# Side-chain changes in a nanobody designed against YbeY

An arginine on an exposed helix is the most distinctive residue of this site on the endoribonuclease YbeY from Gemmatimonadota. Other arginines lie nearby, next to strands bearing leucine and tyrosine. The binder is a 121-residue nanobody (VHH), numbered sequentially along its chain rather than by an antibody scheme. All structures and binding effects are computed, not measured.

Target sequence: MLMGVARRVLAWERAPAGSRVEITLLSAAAMRRLNRRATGRRGLTDVIAYALPQPDGRLVGDVYICPAAAARVARNGVGMNEELMRLAVHGTLHVLGYDHPESARRTRSAMWRLQERYVQRLVRSRR

Starting nanobody: QVQLQESGGGLVQAGGSLRLSCAASGRTFGIILMGWYRQAPGKERELVATIFPSGAARYADSVRGRFTIARDNAKNTVYLQMNSLNPEDTAVYYCNALSVNEVTGDLTDYWGQGTQVTVSS

The two are predicted to dock like this:
């Protein structure tokens, strides 16, 4: 499911042919460990994304998602599958070079609006 | 289970270079992070460099600009090119692989046996 989400976002964004994103699910304990090793930060996060642009313009990215953290923020009427899709879209947009403020203004960013459009598109296509 | 096999350590003069290699075998499909750590006598094991499957890398400040980590995903092998070596780089260097259990999402560290790097003045 989530790898297909990443592939669709890459296609919608017209990423160079051969671009790819690998998605890995981690426990809460594992995500805390990875966050410390990768960023030096302590604590839990719901997604970590890294990318290395290739010399030929392709993007290769790594996305790590914590389902337990996603479950804690899942809203009334929003299922776990939708929240996981949202994190996959979010991570893939970061691999593509999108960014957002770390503050409460995150949900007003262009990246957030694009993310939500893609999530809605994915939810509709599953019907 | 992942097995790590290191090579390339040894004795080198200050200012010289060495290239360490570490090949992973076994259940390698879960490996997400590979890297090198080192431990000098009387000191704690410290990060030298780590690398994601994408090639994104992190270095300790003490080696930035002198050491380069590279990864060959097809061979499950990580390399550490060490240039401009000085006596403070003398340590046992350990290969590390961080692997995910796809069922639980938990991480397991795997370690090599270590290879001695000695830099003489």

Changes always refer to the binder. Each mutant is built on and compared with the parent sequence, meaning the best design so far.

## 1. L33->R + S54->V

Introducing L33->R + S54->V is predicted to lower binding sharply. In the parent, L33 of CDR1 rests against target R37, while S54 of CDR2 hydrogen-bonds to target D62 and lies against V60 and G61. The mutant has no reliable pose. Charge repulsion from R37 and loss of the serine hydroxyl are both plausible causes.

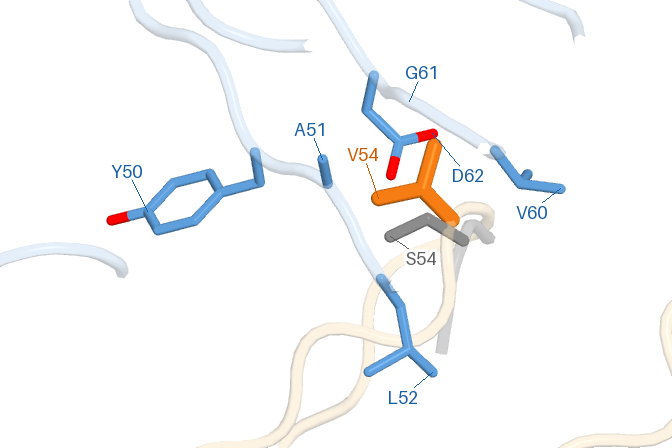
S54->V overlaid on the parent pose near target V60, G61 and D62, with the old side chain gray, the new one orange and target residues blue. Here and below, any dashes link polar atoms that lie close in one sampled model; the text follows the consensus of the predictions, so the two can differ.

## 2. G55->D

Incorporating G55->D is expected to reduce affinity. Glycine and aspartate at this CDR2 position both only graze target L52, so the contacts do not explain the loss. The loop may need glycine's conformational freedom.

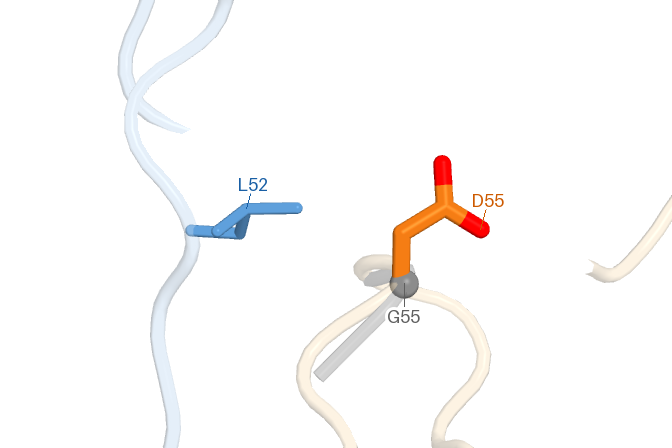
G55->D beside target L52.

## 3. P53->F + R58->D

As a variant of the parent sequence, P53->F + R58->D is a much weaker predicted binder. In the parent's CDR2, P53 sits against target D62, and R58 hydrogen-bonds to the backbone of target R36 and R37. No dependable complex emerges. Aspartate cannot donate those bonds, and removing proline may loosen the loop, but the effects cannot be separated.

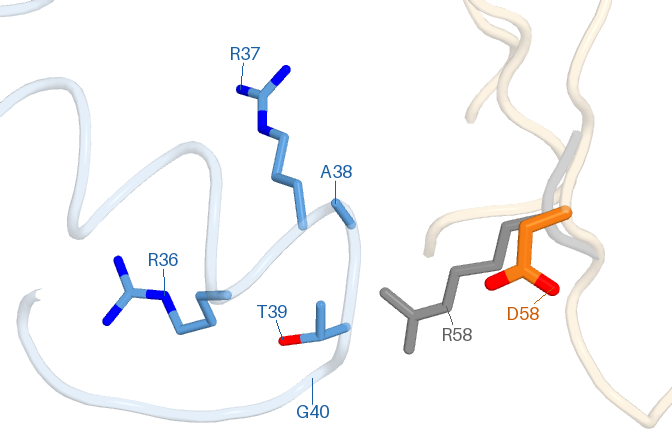
R58->D overlaid on the parent pose near target R36 and R37.

## 4. F52->R

Carrying F52->R, the binder forms a far weaker modelled interaction than the parent. F52 of CDR2 fills a hydrophobic patch formed by target L34, A38, Y50 and Y64. The mutant cannot be placed with confidence, probably because this patch accommodates a long, charged side chain poorly.

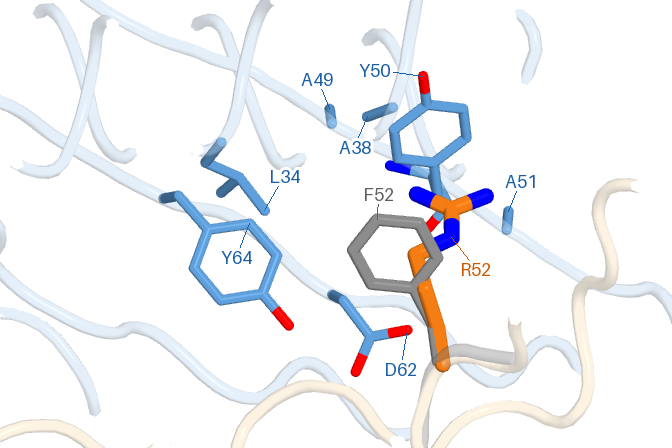
F52->R overlaid on the parent pose among target L34, A38, Y50 and Y64.

## 5. S54->I

Introducing S54->I is predicted to lower binding. Isoleucine gives up the hydrogen bonds to target D62 and lies against target Y50, A51 and L52 instead. Binder F52 loses target Y64, and binder P53 loses D62. The new nonpolar contacts apparently fail to compensate for the disturbance to CDR2.

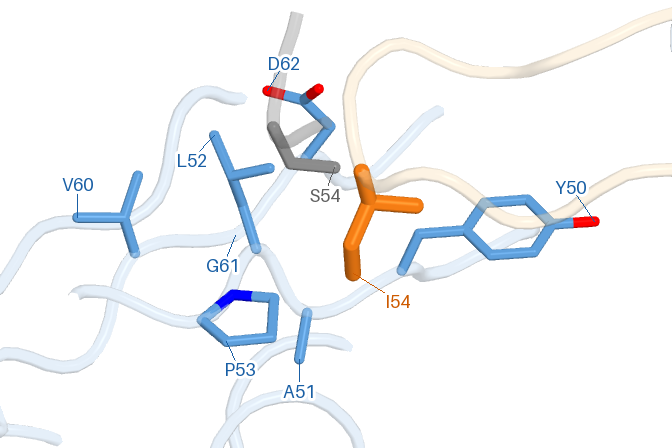
S54->I with target Y50, A51, L52 and D62.

## 6. P53->F + L98->E

Incorporating P53->F + L98->E is expected to reduce affinity greatly. The changes replace the proline against target D62 and the CDR3 leucine against target R37. Although glutamate could pair with arginine, no convincing pose results, and neither change can be singled out.

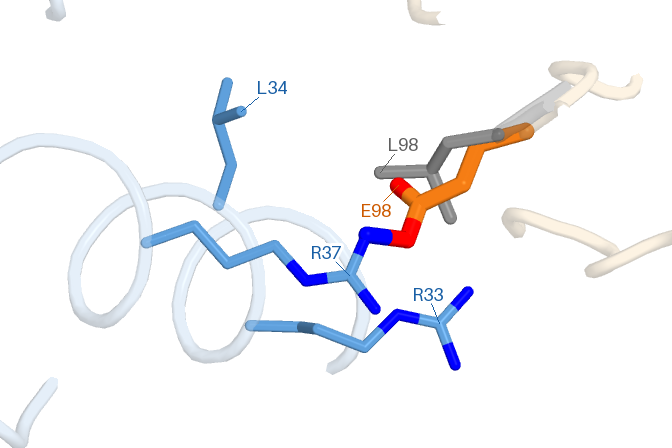
L98->E near target R33, L34 and R37.

## 7. S54->F + D106->I

The S54->F + D106->I mutant is predicted to be a much weaker binder than the parent. Phenylalanine touches target L52 and D62 without serine's hydrogen bonds. In CDR3, isoleucine loses the bond from D106 to target S27 and finds no lasting partner. Binder P53 and V100 also lose target D62 and T24, respectively, suggesting that both loops are disturbed.

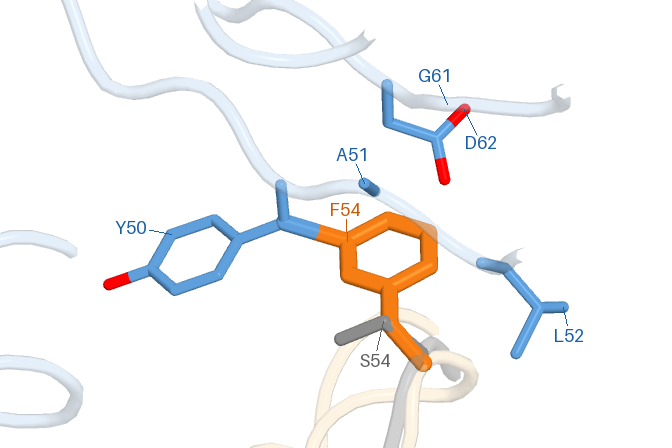
S54->F near target L52 and D62, with the parent overlaid on the mutant pose.

## 8. L98->Y + D106->S

With L98->Y + D106->S, the computed interaction is far weaker than the parent's. Tyrosine keeps contact with target R37 and adds a hydrogen bond to it, but serine only brushes target S27. Binder L33 loses R37, and a hydrogen bond from the G105 backbone to S27 disappears. The bulky ring may crowd its neighbors.

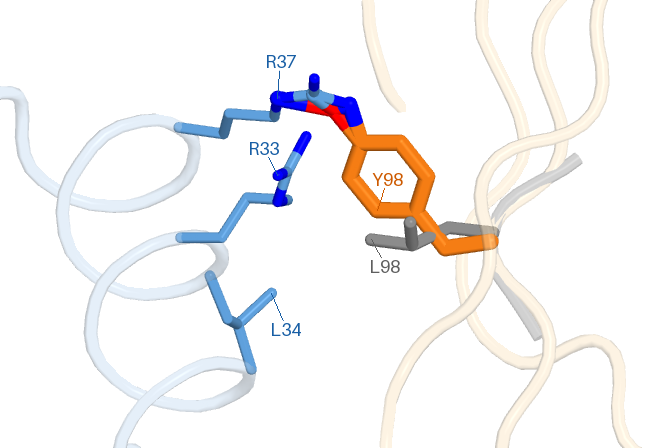
L98->Y beside target R33, L34 and R37.

## 9. R58->Y + D109->Y

Introducing R58->Y + D109->Y is predicted to lower binding severely. The changes remove the arginine that bonds to the target helix backbone and the CDR3 aspartate that forms salt bridges with target R33 and R37. The mutant's placement is uncertain, and the lost charge pairing is one possible cause.

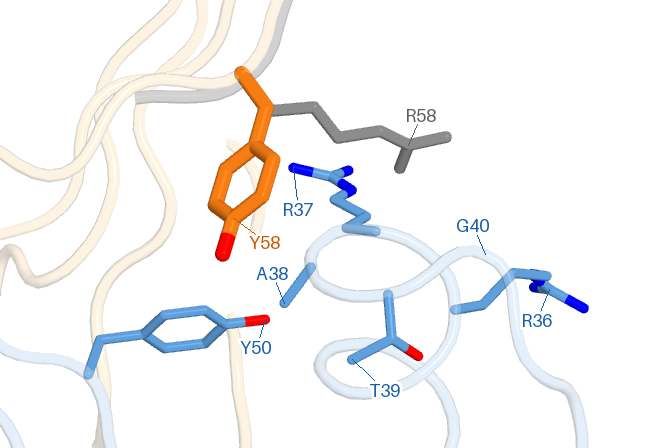
R58->Y overlaid on the parent pose near target R36 through G40.

## 10. P53->H + D109->A

Incorporating P53->H + D109->A is expected to reduce affinity. Histidine scarcely reaches target D62, and alanine cannot form the salt bridges with target R33 and R37. The binder L107 backbone also loses its hydrogen bond to R33. A new bond from binder T50 to R37 appears insufficient to offset these losses.

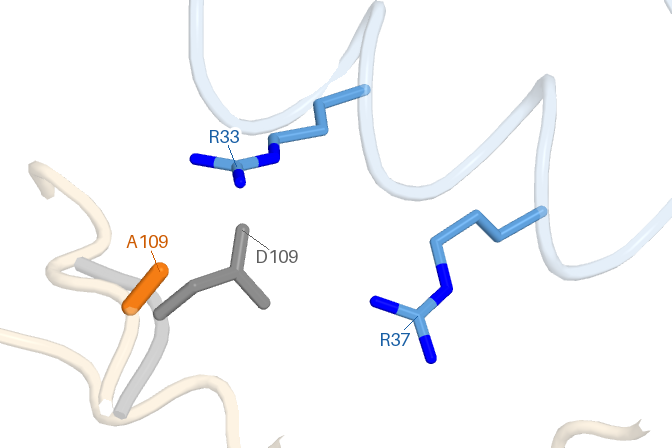
D109->A facing target R33 and R37.

## 11. L98->N

As a variant of the parent sequence, L98->N is predicted to bind about equally well. Asparagine makes only marginal contact with target R37, which suggests that leucine's packing there is dispensable. The parent is retained.

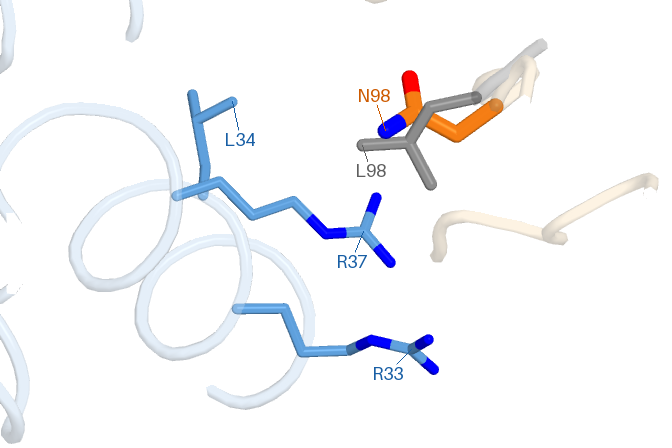
L98->N near target R33, L34 and R37.

## 12. G105->Q

Carrying G105->Q, the binder forms a stronger modelled interaction than the parent. This CDR3 glycine holds target S27 through backbone hydrogen bonds. Glutamine preserves them and adds packing against target L25, L26 and S27, probably filling space that glycine leaves empty. This mutant becomes the parent sequence.

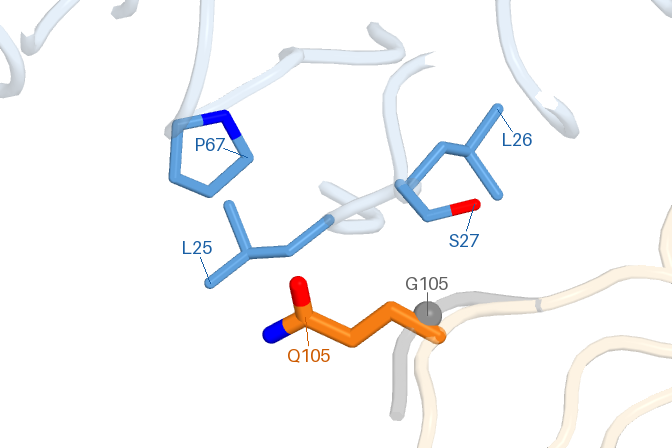
G105->Q along target L25, L26 and S27.

## 13. L98->E

Introducing L98->E is predicted to lower binding. Glutamate keeps contact with target R37 and forms salt bridges with R33 and R37, while binder R58 gains a hydrogen bond to the target A38 backbone. These gains do not explain the outcome. Since neutral asparagine is tolerated, the cost may lie in burying a charge close to binder D109, which already pairs with these arginines.

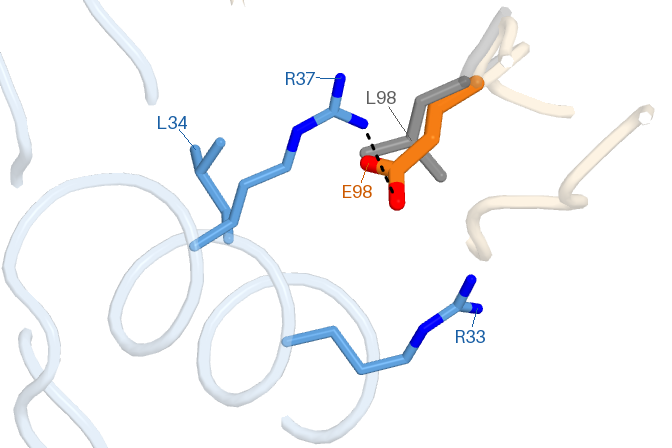
L98->E with target R33, L34 and R37.

## 14. R58->Y

Incorporating R58->Y is expected to leave affinity about unchanged. Tyrosine trades the hydrogen bond to the target R37 backbone for packing against target A38, T39 and G40. Binder T50 takes up a bond to that backbone, and binder L33 and L47 gain contacts with target L34 and R37, respectively. The exchange appears even, which points toward D109->Y as the liability in mutant 9, although the parents differ. The change is not kept.

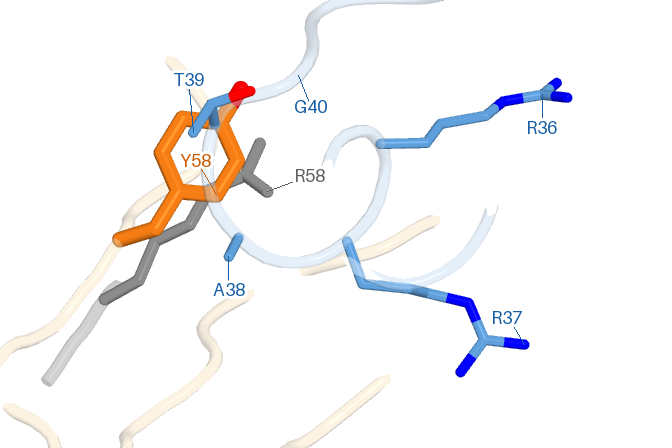
R58->Y beside target A38, T39 and G40.

## 15. D106->S + T108->S

The D106->S + T108->S mutant is predicted to bind about as well as the parent. S106 loses the hydrogen bond to target S27, and CDR3 position 108 remains at the fringe of target R33. That bond thus seems dispensable, casting suspicion on L98->Y in mutant 8. Neither change is kept.

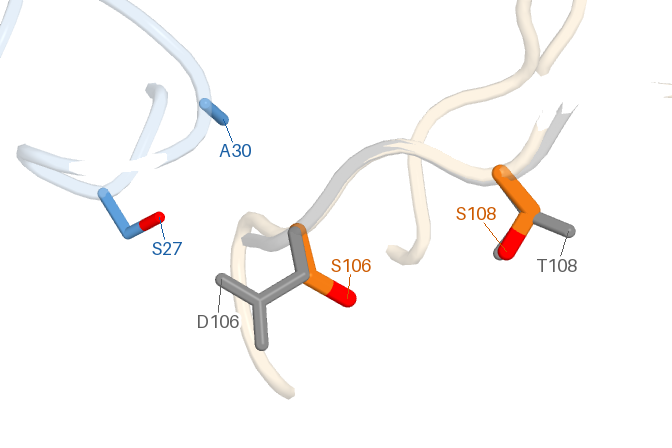
D106->S + T108->S, with target S27 and A30.

## 16. P53->L

With P53->L, the computed interaction is weaker than the parent's. Leucine keeps little of proline's contact with target D62. Proline may also help shape CDR2, consistent with the losses in the paired mutants carrying phenylalanine or histidine here.

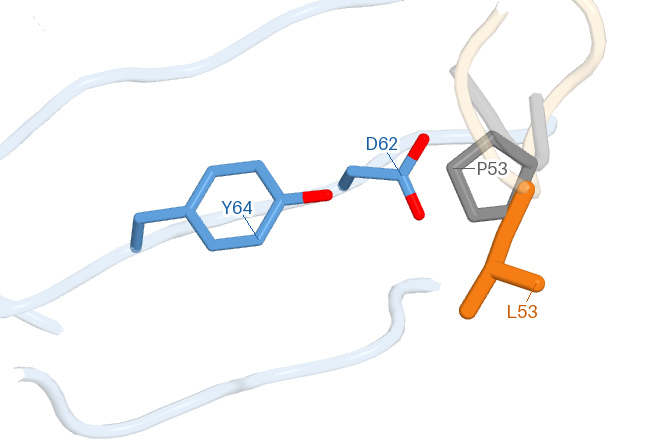
P53->L near target D62 and Y64.

## 17. F52->N + R58->F

Introducing F52->N + R58->F is predicted to raise binding. Of the target patch covered by F52, asparagine contacts only Y50. F58 replaces the bond to the target R37 backbone with packing on target A38, T39 and G40. Binder L33 gains target L34 and A38, and binder L47 gains R37, while binder P53 and S54 lose their packing on target V60 through D62. The binder seems to settle toward the helix, with L33 covering part of the vacated patch. Neither change is tested alone, and both enter the parent sequence.

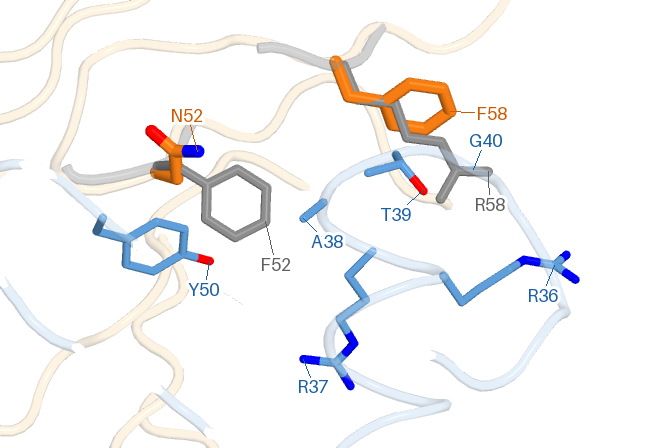
F52->N + R58->F near target A38, T39, G40 and Y50, with the parent overlaid on the mutant pose.

## 18. E102->Y + T104->D

Incorporating E102->Y + T104->D is expected to boost affinity. Neither new CDR3 residue contacts the target consistently, and the packing of E102 on target T24 is lost. Elsewhere, binder D106 gains a salt bridge with target R33, binder L98 reaches target L34, and binder P53 meets target L52, while binder V100 loses target L26. The benefit is probably indirect, through loop shape. Both changes are kept.

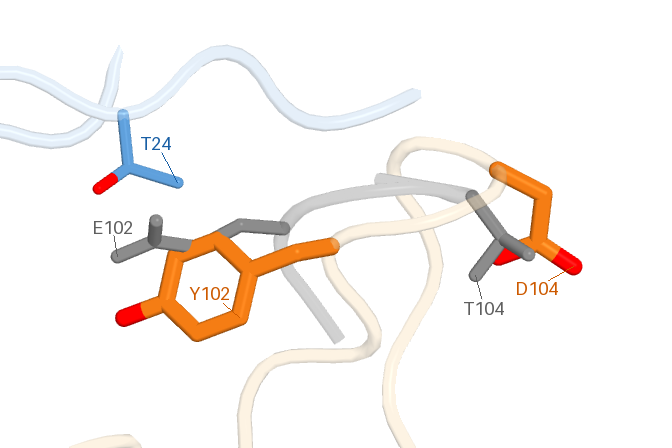
E102->Y + T104->D, with target T24.

## Final design and requirements of the site

The best design carries F52->N + R58->F + E102->Y + T104->D + G105->Q. It is predicted to bind far more strongly than the starting nanobody, with a confidently modelled interface.

Final nanobody: QVQLQESGGGLVQAGGSLRLSCAASGRTFGIILMGWYRQAPGKERELVATINPSGAAFYADSVRGRFTIARDNAKNTVYLQMNSLNPEDTAVYYCNALSVNYVDQDLTDYWGQGTQVTVSS

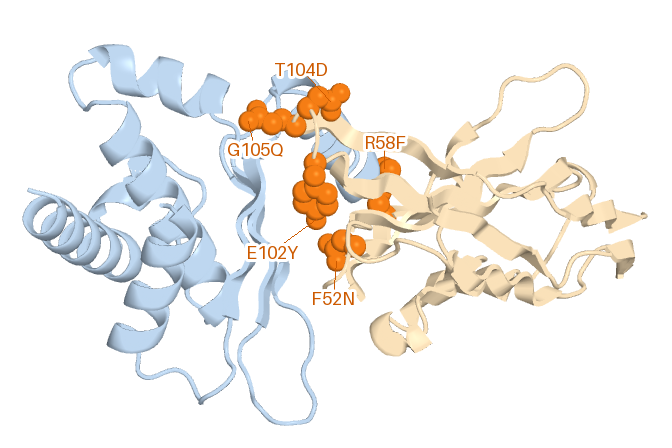
The final complex, with the target pale blue, the binder pale orange and side chains that differ from the start as orange spheres.

The predictions favor a binder that covers the target helix with nonpolar side chains and meets its arginines with selectively placed acids. Binder L33, L98 and L107 cover target L34 and its neighbors, and I32 bridges L34 to target Y50 and Y64. Binder D109 pairs with target R37, and D106 with R33, although position 106 tolerates serine in an earlier parent.

At one edge, the predictions favor glutamine at binder position 105, which packs on target L25 and L26 while its backbone holds S27. At the other, they favor phenylalanine at 58 over target A38 through G40, together with a small, neutral asparagine at 52. The rest of the CDR2 turn fares best with its original P53, S54 and G55.

The predictions disfavor arginine at binder position 52, bulky hydrophobic residues at 54, aspartate at 55 and replacement of P53. Removing D109 also appears unfavorable, though it is only tested alongside other changes. Glutamate at 98 is best avoided: despite the site's positive charge, extra salt bridges there do not yield stronger predicted binding.